Fitting a nanobody to a DUF3846 domain

The surface this nanobody covers is built around a short helix on a DUF3846 domain-containing protein from Lentisphaerota. The helix presents two leucines and a cysteine, bordered by a glutamate and a glutamine. Neighboring strands and loops add prolines, charged side chains and backbone groups available for hydrogen bonding.

The target sequence is: MRAIFINAVGRTVEEVQIENKLEAFYEKIGCEMIEVLRIGGNHLAIVDEEGKLRNWEAGFRFPKSEGIAGNALIVCGKRNGDFTDAKAPVELFQLCTTFLDLKKNPLPPPAFGVAFISDMSPEGIEKARAEALRDLEQHR

The starting nanobody is: QLQLVESGGGLVQAGGSLRLSCTASGSTYAMGWFRQGPGKEREFVAVIITRSGETYYVDSVKGRFTISRDNAKNTLYLQMNSLKSEDTAVYYCAAITPSDKNRQYWGKGTRVTVSS

Co-folded model of the target and the binder:
């Protein structure tokens, strides 16, 4: 499976091949439990679910997002809820990733860890905005 | 270090057009436009991959904005048509270089104000 690996520790963003298995994600990210965040354009970020509770010294952020502790794998989702190849070019994430020194600037306890990079593709940003608008309209 | 200089911002009525430019002082691997509206965080608008020429847009600007690049002038463009008040922002040029794809360079920004 083609993924984009955000290595916050090494401060790199690279295209990788990874098995679509939970154990492979644990080893690559360096965690024991994962969380899946929607980042737009049918792209998902697989991150350390306990990243904010662990002593990660490195993290990253996308535009319009709060920081994420630790490393991430970027993939796409299938209709059945499974993962598949990331479709976006690695250069998009190389342009959009800001690495964080969490020793100097620890992450606050956030409202959520959802990435606010609104979209690497036109579809993803529209999905994120439509979901937010529907939520607001439901509370009218 | 890579320098990025934006220009072309201004005041325009809703439905109008503007073209932003960004000149890079050196080689780029990818370039993009980001924007920051009043009281908001900076958001992605569009990206062009220098080698492939592939482009990606935020959905809210798709069909209205066109990113392009003049390789000879080392200049990035953003053609903005059918402007809306929600397009009001400071627009930033960003780039990564072939020598360090993990370091982003940013321009100072150019202000776009869309009046209703």
């Amino acid at each position: 499976m083609r993924a984009i690996f955000i290595n916050a520790v090494g401060r790199t963003v690279e295209e990788v091949q990874i098995e679509n298995k939970l154990e492979a994600f644990y080893e690559k990210i360096g965690c024991e439990m994962i969380e899946v965040l929607r980042i737009g354009g049918n792209h998902l970020a697989i991150v350390d679910e306990e990243g904010k509770l662990r002593n990660w010294e490195a993290g990253f952020r996308f535009p319009k997002s709060e920081g994420i502790a630790g490393n991430a794998l970027i993939v796409c989702g299938k209709r059945n809820g499974d993962f598949t190849d990331a479709k976006a070019p690695v250069e998009l994430f190389q342009l959009c990733t800001t690495f964080l020194d969490l020793k100097k600037n620890p992450l606050p306890p956030p409202a959520f860890g959802v990435a606010f990079i609104s979209d690497m593709s036109p579809e993803g940003i529209e999905k994120a905005r439509a979901e937010a608008l529907r939520d607001l309209e439901q509370h009218r | 270090q890579l320098q990025l200089v934006e220009s072309g911002g201004g005041l325009v009525q809703a439905g109008g057009s503007l073209r932003l430019s960004c000149t890079a002082s050196g080689s780029t691997y990818a370039m993009g436009w980001f924007r920051q509206g009043p009281g908001k965080e900076r958001e992605f608008v569009a990206v062009i991959i220098t080698r492939s020429g592939e482009t990606y847009y935020v959905d809210s600007v798709k069909g209205r904005f066109t990113i392009s690049r003049d390789n000879a002038k080392n200049t990035l463009y953003l053609q903005m048509n059918s402007l809306k008040s929600e397009d009001t922002a400071v627009y930033y040029c960003a780039a990564i270089t072939p020598s360090d794809k993990n370091r982003q360079y940013w321009g100072k920004g150019t202000r776009v104000t869309v009046s209703s």

Residues are numbered sequentially along each chain, without an antibody numbering scheme. All structures and binding effects here are computed, and would need experiments to confirm them.

At the start, binder Phe34, Phe44 and Val47 cover the helix's hydrophobic face, while binder Asn102 and Gln104 hydrogen-bond to the target's backbone. Each variant is made from, and compared with, the working design, meaning the best one so far.

The Lys101 to Pro variant of the binder gains a great deal of predicted affinity. Both residues rest against target Gln94, and new contacts appear between binder Phe44 and target Pro63 and between binder Ile96 and target Glu91. Proline restricts the backbone, so it may hold this third binding loop, CDR3, in a useful shape. The mutation is carried forward.

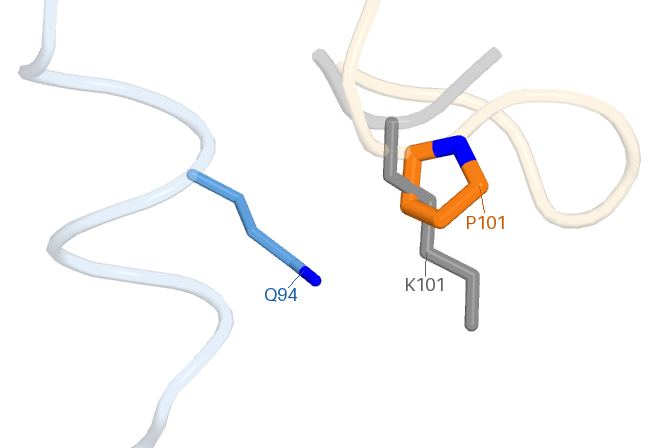
Lys101 to Pro beside target Gln94, with the old side chain in gray, the new one in orange and the target in blue. Here and below, any dashes link polar atoms that lie close in one sampled model; only those that persist from model to model count as bonds in the text.

Next comes Val47 to Ile with Asn102 to Glu, and the verdict is a predicted loss. Ile47 touches target Leu92 and Leu95, as valine does. Glu102 gives up asparagine's contact with target Thr12 and its hydrogen bond to the Val13 backbone, and only grazes Arg11. Binder Phe44 and Pro101 also lose contacts. The missing hydrogen bond is a plausible cause, though the two mutations cannot be separated.

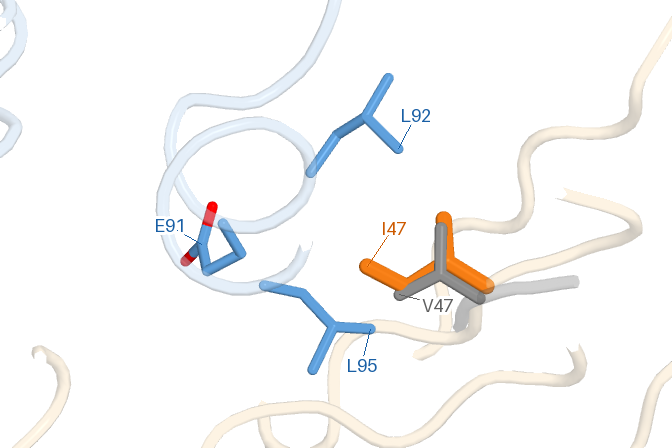
Val47 to Ile, with target Glu91, Leu92 and Leu95.

With Ala30 to Arg, the binder is predicted to bind far less tightly. This alanine in the first binding loop, CDR1, just brushes target Glu91. Arginine could in principle pair with that acid, but the variant has no reliable modelled placement on the target. A likely reading is that the long side chain lacks room.

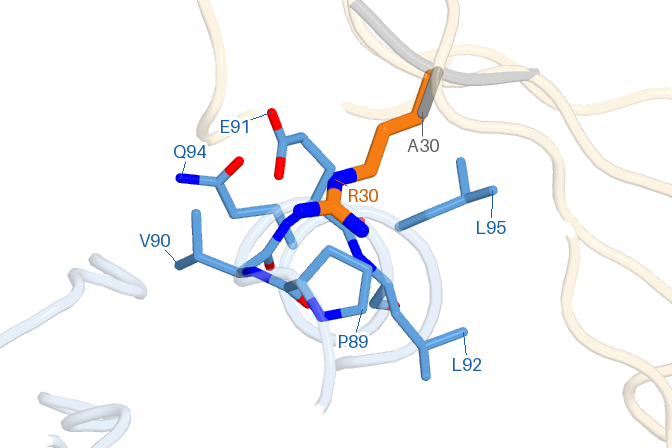
Ala30 to Arg laid onto the working design's pose, with target Pro89, Val90, Glu91, Leu92, Gln94 and Leu95.

The Ala94 to Ile variant keeps about the same predicted affinity. At the base of CDR3, alanine scarcely reaches target Leu95, whereas isoleucine packs against it and the binder shifts position. The rearrangement may offset the added contact. The working design keeps alanine.

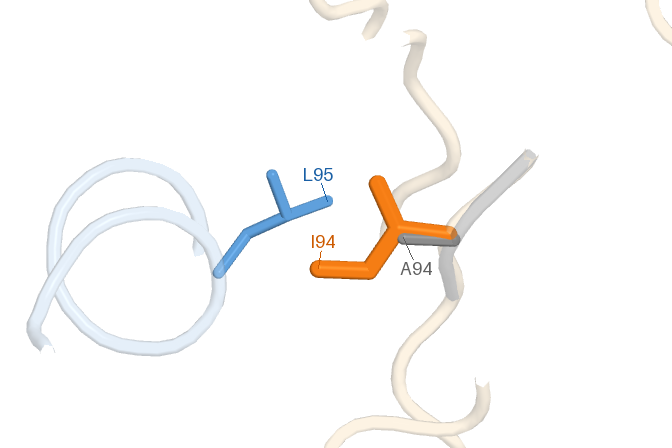
Ala94 to Ile near target Leu95, with the old binder laid onto the new pose.

For Val47 to Met, the computed verdict is neutral. Sitting just before CDR2, methionine keeps the contacts with target Leu92 and Leu95 and extends to Glu91. Meanwhile, binder Phe44 loses target Pro63 and binder Tyr56 loses target Leu92. This looks like an even trade, and valine stays.

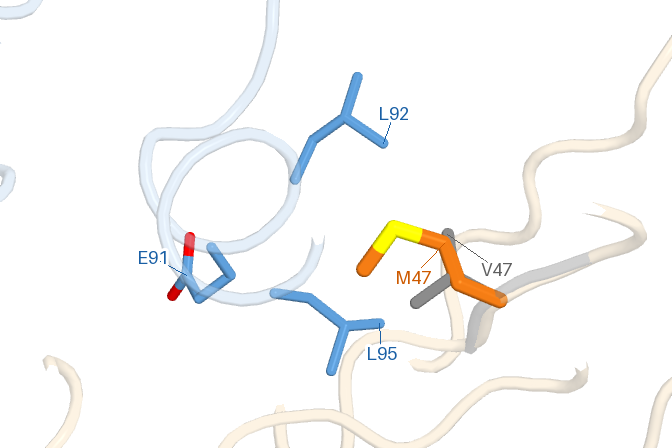
Val47 to Met with target Glu91, Leu92 and Leu95, the old binder laid onto the new pose.

With Ile49 to Tyr and Gln104 to Leu, the binder is expected to hold the target much more weakly. In the working design, Ile49 lies against target Pro89 and Glu91, and Gln104 hydrogen-bonds to the backbone of target Gln94, Leu95 and Thr97. The variant yields no trustworthy complex. Tyrosine may be too bulky, and a leucine side chain cannot form hydrogen bonds, so either could be responsible.

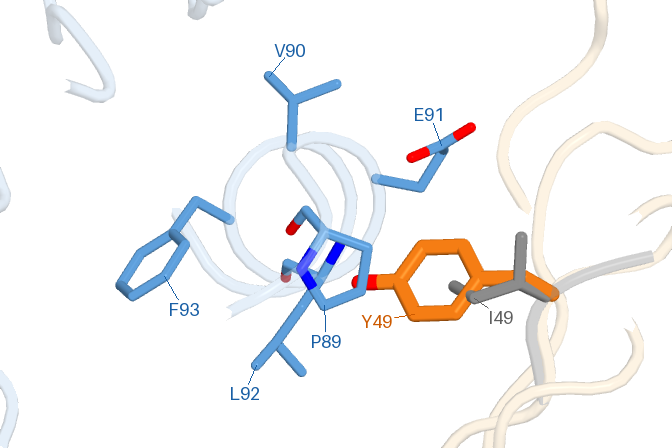
Ile49 to Tyr laid onto the working design's pose, with target Pro89 through Phe93.

The Tyr29 to Thr variant gains predicted affinity. The tyrosine in CDR1 leans on target Glu91, while the smaller threonine hardly meets it. Less contact gives a better result here, which the contacts alone do not explain. Thr29 joins the working design.

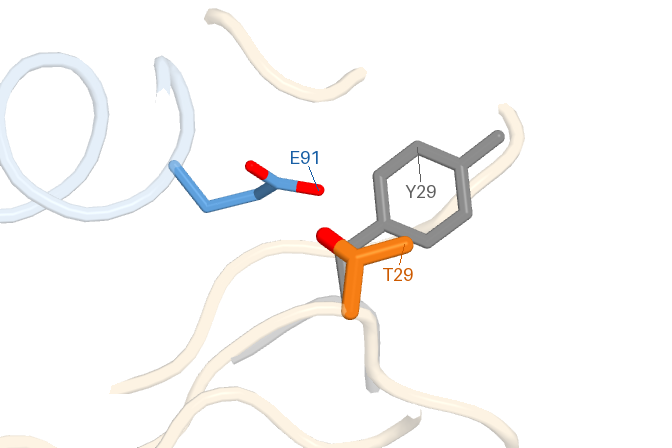
Tyr29 to Thr beside target Glu91.

The verdict on Gly32 to Gln is a large predicted loss. This glycine, in the strand after CDR1, lies just within reach of target Leu95, and no dependable binding position emerges with glutamine. Having no side chain here probably leaves space for the target helix.

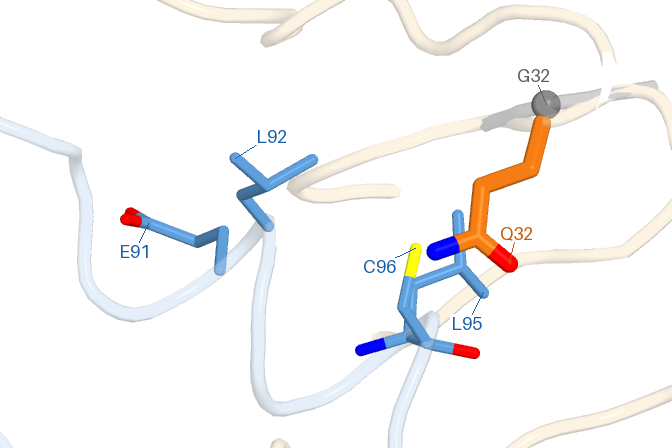
Gly32 to Gln laid onto the working design's pose, with target Glu91, Leu92, Leu95 and Cys96.

With Ala95 to Val and Ile96 to Thr, the binder is predicted to bind more tightly. Val95, like alanine, only skims target Leu95. Thr96 keeps isoleucine's contact with that leucine but releases target Glu91 and Gln94. Binder Ala30 and Arg51 now pack against Glu91, with Arg51 forming a salt bridge, while binder Gln104 loses its bond to the Leu95 backbone. The smaller residue at 96 may free the glutamate for a better partner, although this pair cannot show which mutation matters. Both are carried forward.

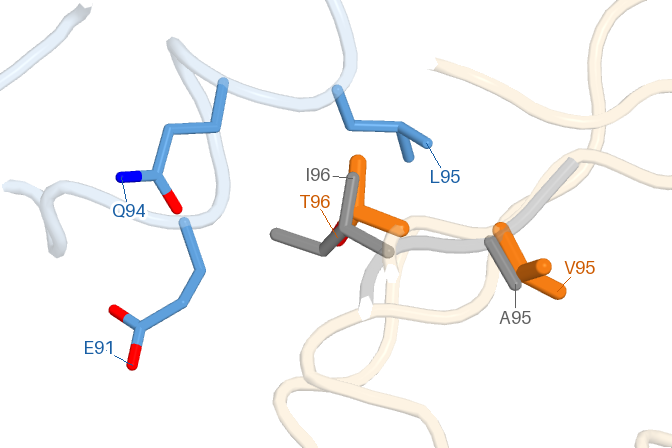
Ile96 to Thr and Ala95 to Val, with target Glu91, Gln94 and Leu95.

The variant combining Thr29 to Asn and Ala30 to His loses much of its predicted affinity. Thr29 makes little contact, but Ala30 now sits against target Glu91 and Leu95. The variant cannot be placed with confidence. Crowding by histidine would fit the earlier arginine result, though Asn29 may contribute.

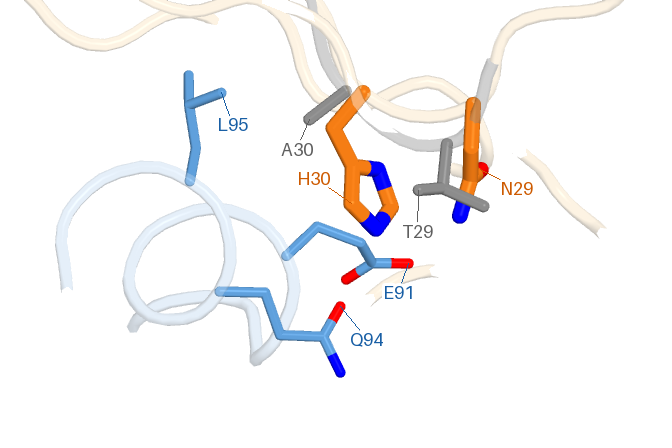
Ala30 to His and Thr29 to Asn laid onto the working design's pose, with target Glu91, Gln94 and Leu95.

For Ala94 to Val, the prediction is essentially no change. Both side chains only graze target Leu95. Binder Gln104 regains its bond to that leucine's backbone, while binder Ala30 loses its packing on target Glu91. As with isoleucine, extra bulk seems tolerated but unrewarded, so alanine stays.

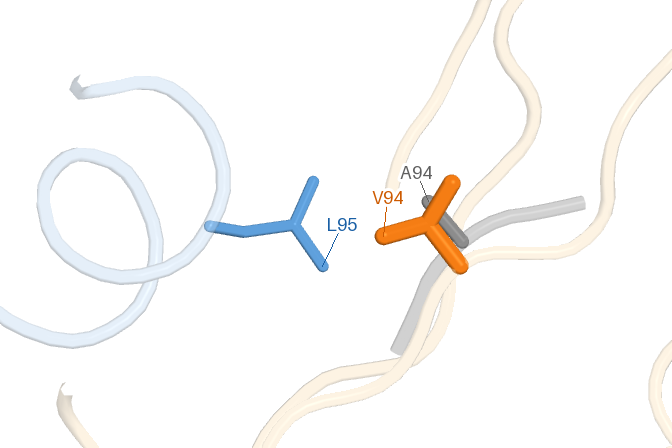
Ala94 to Val beside target Leu95.

With Thr96 to Val, the modelled binder holds the target less tightly. Valine has nearly threonine's shape, with a methyl replacing the hydroxyl. It touches target Gln94 as well as Leu95, and binder Gln104 recovers its bond to the Leu95 backbone, but binder Arg51 loses its packing and salt bridge with target Glu91. That bridge is also absent with Ile96, suggesting that threonine's polarity, beyond its size, supports the charged pair. Threonine stays.

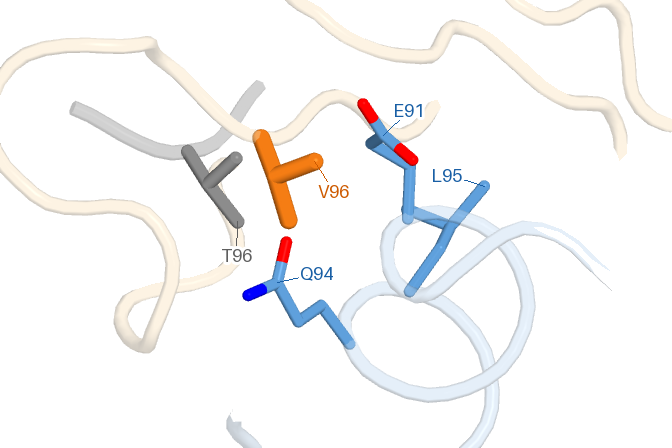
Thr96 to Val, with target Glu91, Gln94 and Leu95.

The Ala30 to Tyr variant suffers a large drop in predicted affinity. Alanine fits against target Glu91 and Leu95, and with an aromatic ring in its place no convincing complex forms. Arginine, histidine and tyrosine differ chemically but are all large, which points to a size limit.

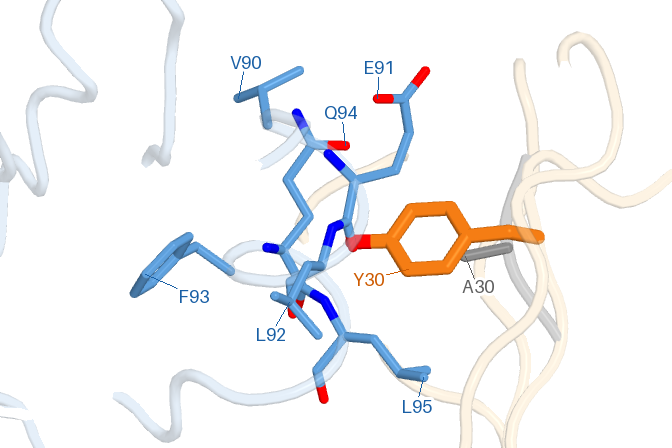
Ala30 to Tyr laid onto the working design's pose, with target Val90 through Leu95.

Thr97 to Ile receives a neutral computed verdict. Neither side chain at this CDR3 position makes lasting contact with the target, which probably explains the indifference. The working design is unchanged.

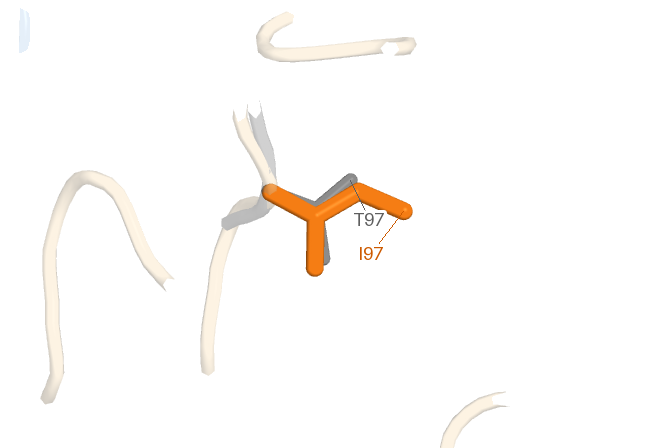
Thr97 to Ile, with no target residue close enough to draw.

With Tyr56 to Phe and Asn102 to Leu, the binder is predicted to bind far less tightly. Phe56 keeps target Leu92 but trades Pro89 for His43 and Ala88. Leu102 lies against target Val13, Gln94 and Phe99, giving up the Thr12 contact and the hydrogen bond to the Val13 backbone. Binder Arg51 also packs less well with target Glu91. Both variants that replace Asn102 lose its bond and fare worse, which suggests it matters, but neither tests it alone.

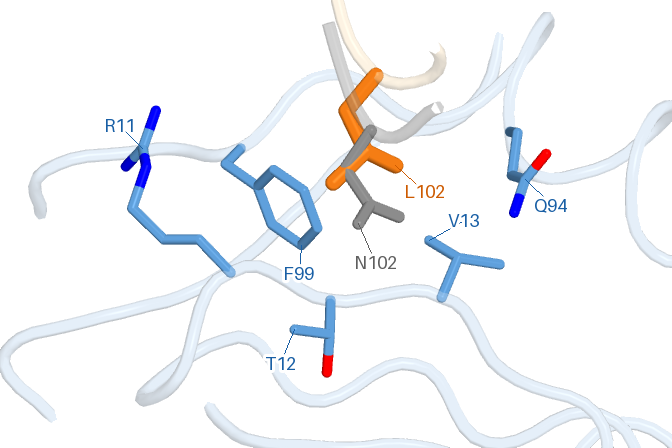
Asn102 to Leu, with target Arg11, Thr12, Val13, Gln94 and Phe99.

The Gln104 to Thr variant loses predicted affinity. Glutamine packs against target Leu95 and hydrogen-bonds to the backbone of target Gln94 and Thr97, near the helix's end. Threonine only brushes Gln94 and Leu95. It is polar too, but apparently too short to make those bonds.

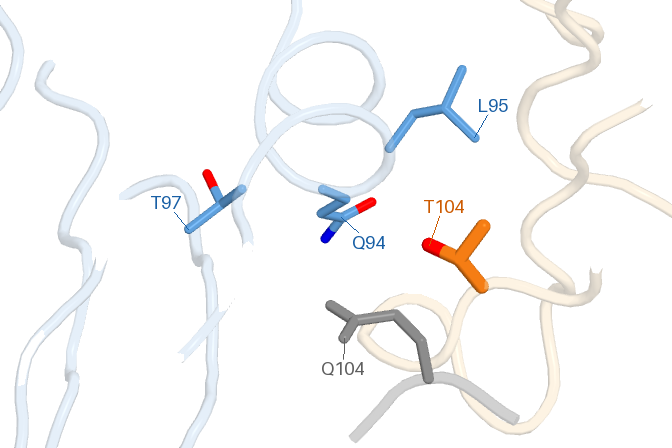
Gln104 to Thr, with target Gln94, Leu95 and Thr97.

The best design overall carries Tyr29 to Thr, Ala95 to Val, Ile96 to Thr and Lys101 to Pro. It is predicted to bind far better than the start, with a confidently modelled interface.

Its sequence is: QLQLVESGGGLVQAGGSLRLSCTASGSTTAMGWFRQGPGKEREFVAVIITRSGETYYVDSVKGRFTISRDNAKNTLYLQMNSLKSEDTAVYYCAVTTPSDPNRQYWGKGTRVTVSS

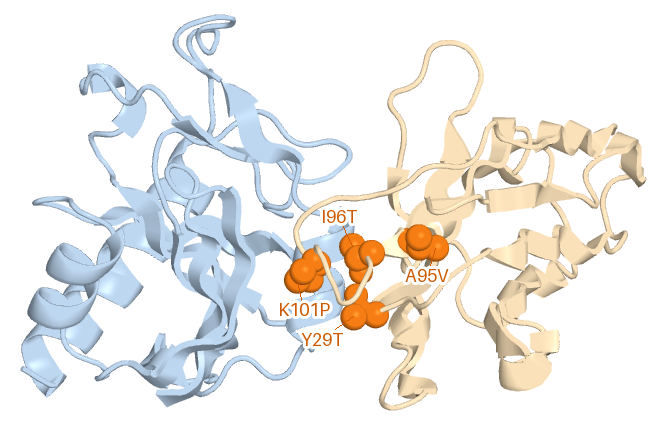
The final complex, with the target in pale blue, the binder in pale orange and the side chains that differ from the start as orange spheres.

The predictions favor a binder that covers target Leu92, Leu95 and Cys96 with hydrophobic side chains, here Phe34, Phe44 and Val47, while Ile49 and Tyr56 cover target Pro89. Around that core they favor polar residues with enough reach: Gln104 and probably Asn102 for the target's backbone, and Arg51 and Glu41 for salt bridges to target Glu91 and Arg61, respectively. They also prefer proline over lysine at binder position 101, threonine over valine at 96 and threonine over tyrosine at 29.

The changes to avoid are large side chains at binder positions 30 and 32, and replacements that sacrifice the backbone hydrogen bonds made from 102 and 104. Extra hydrophobic bulk at binder positions 47, 94 or 97 brings no predicted benefit.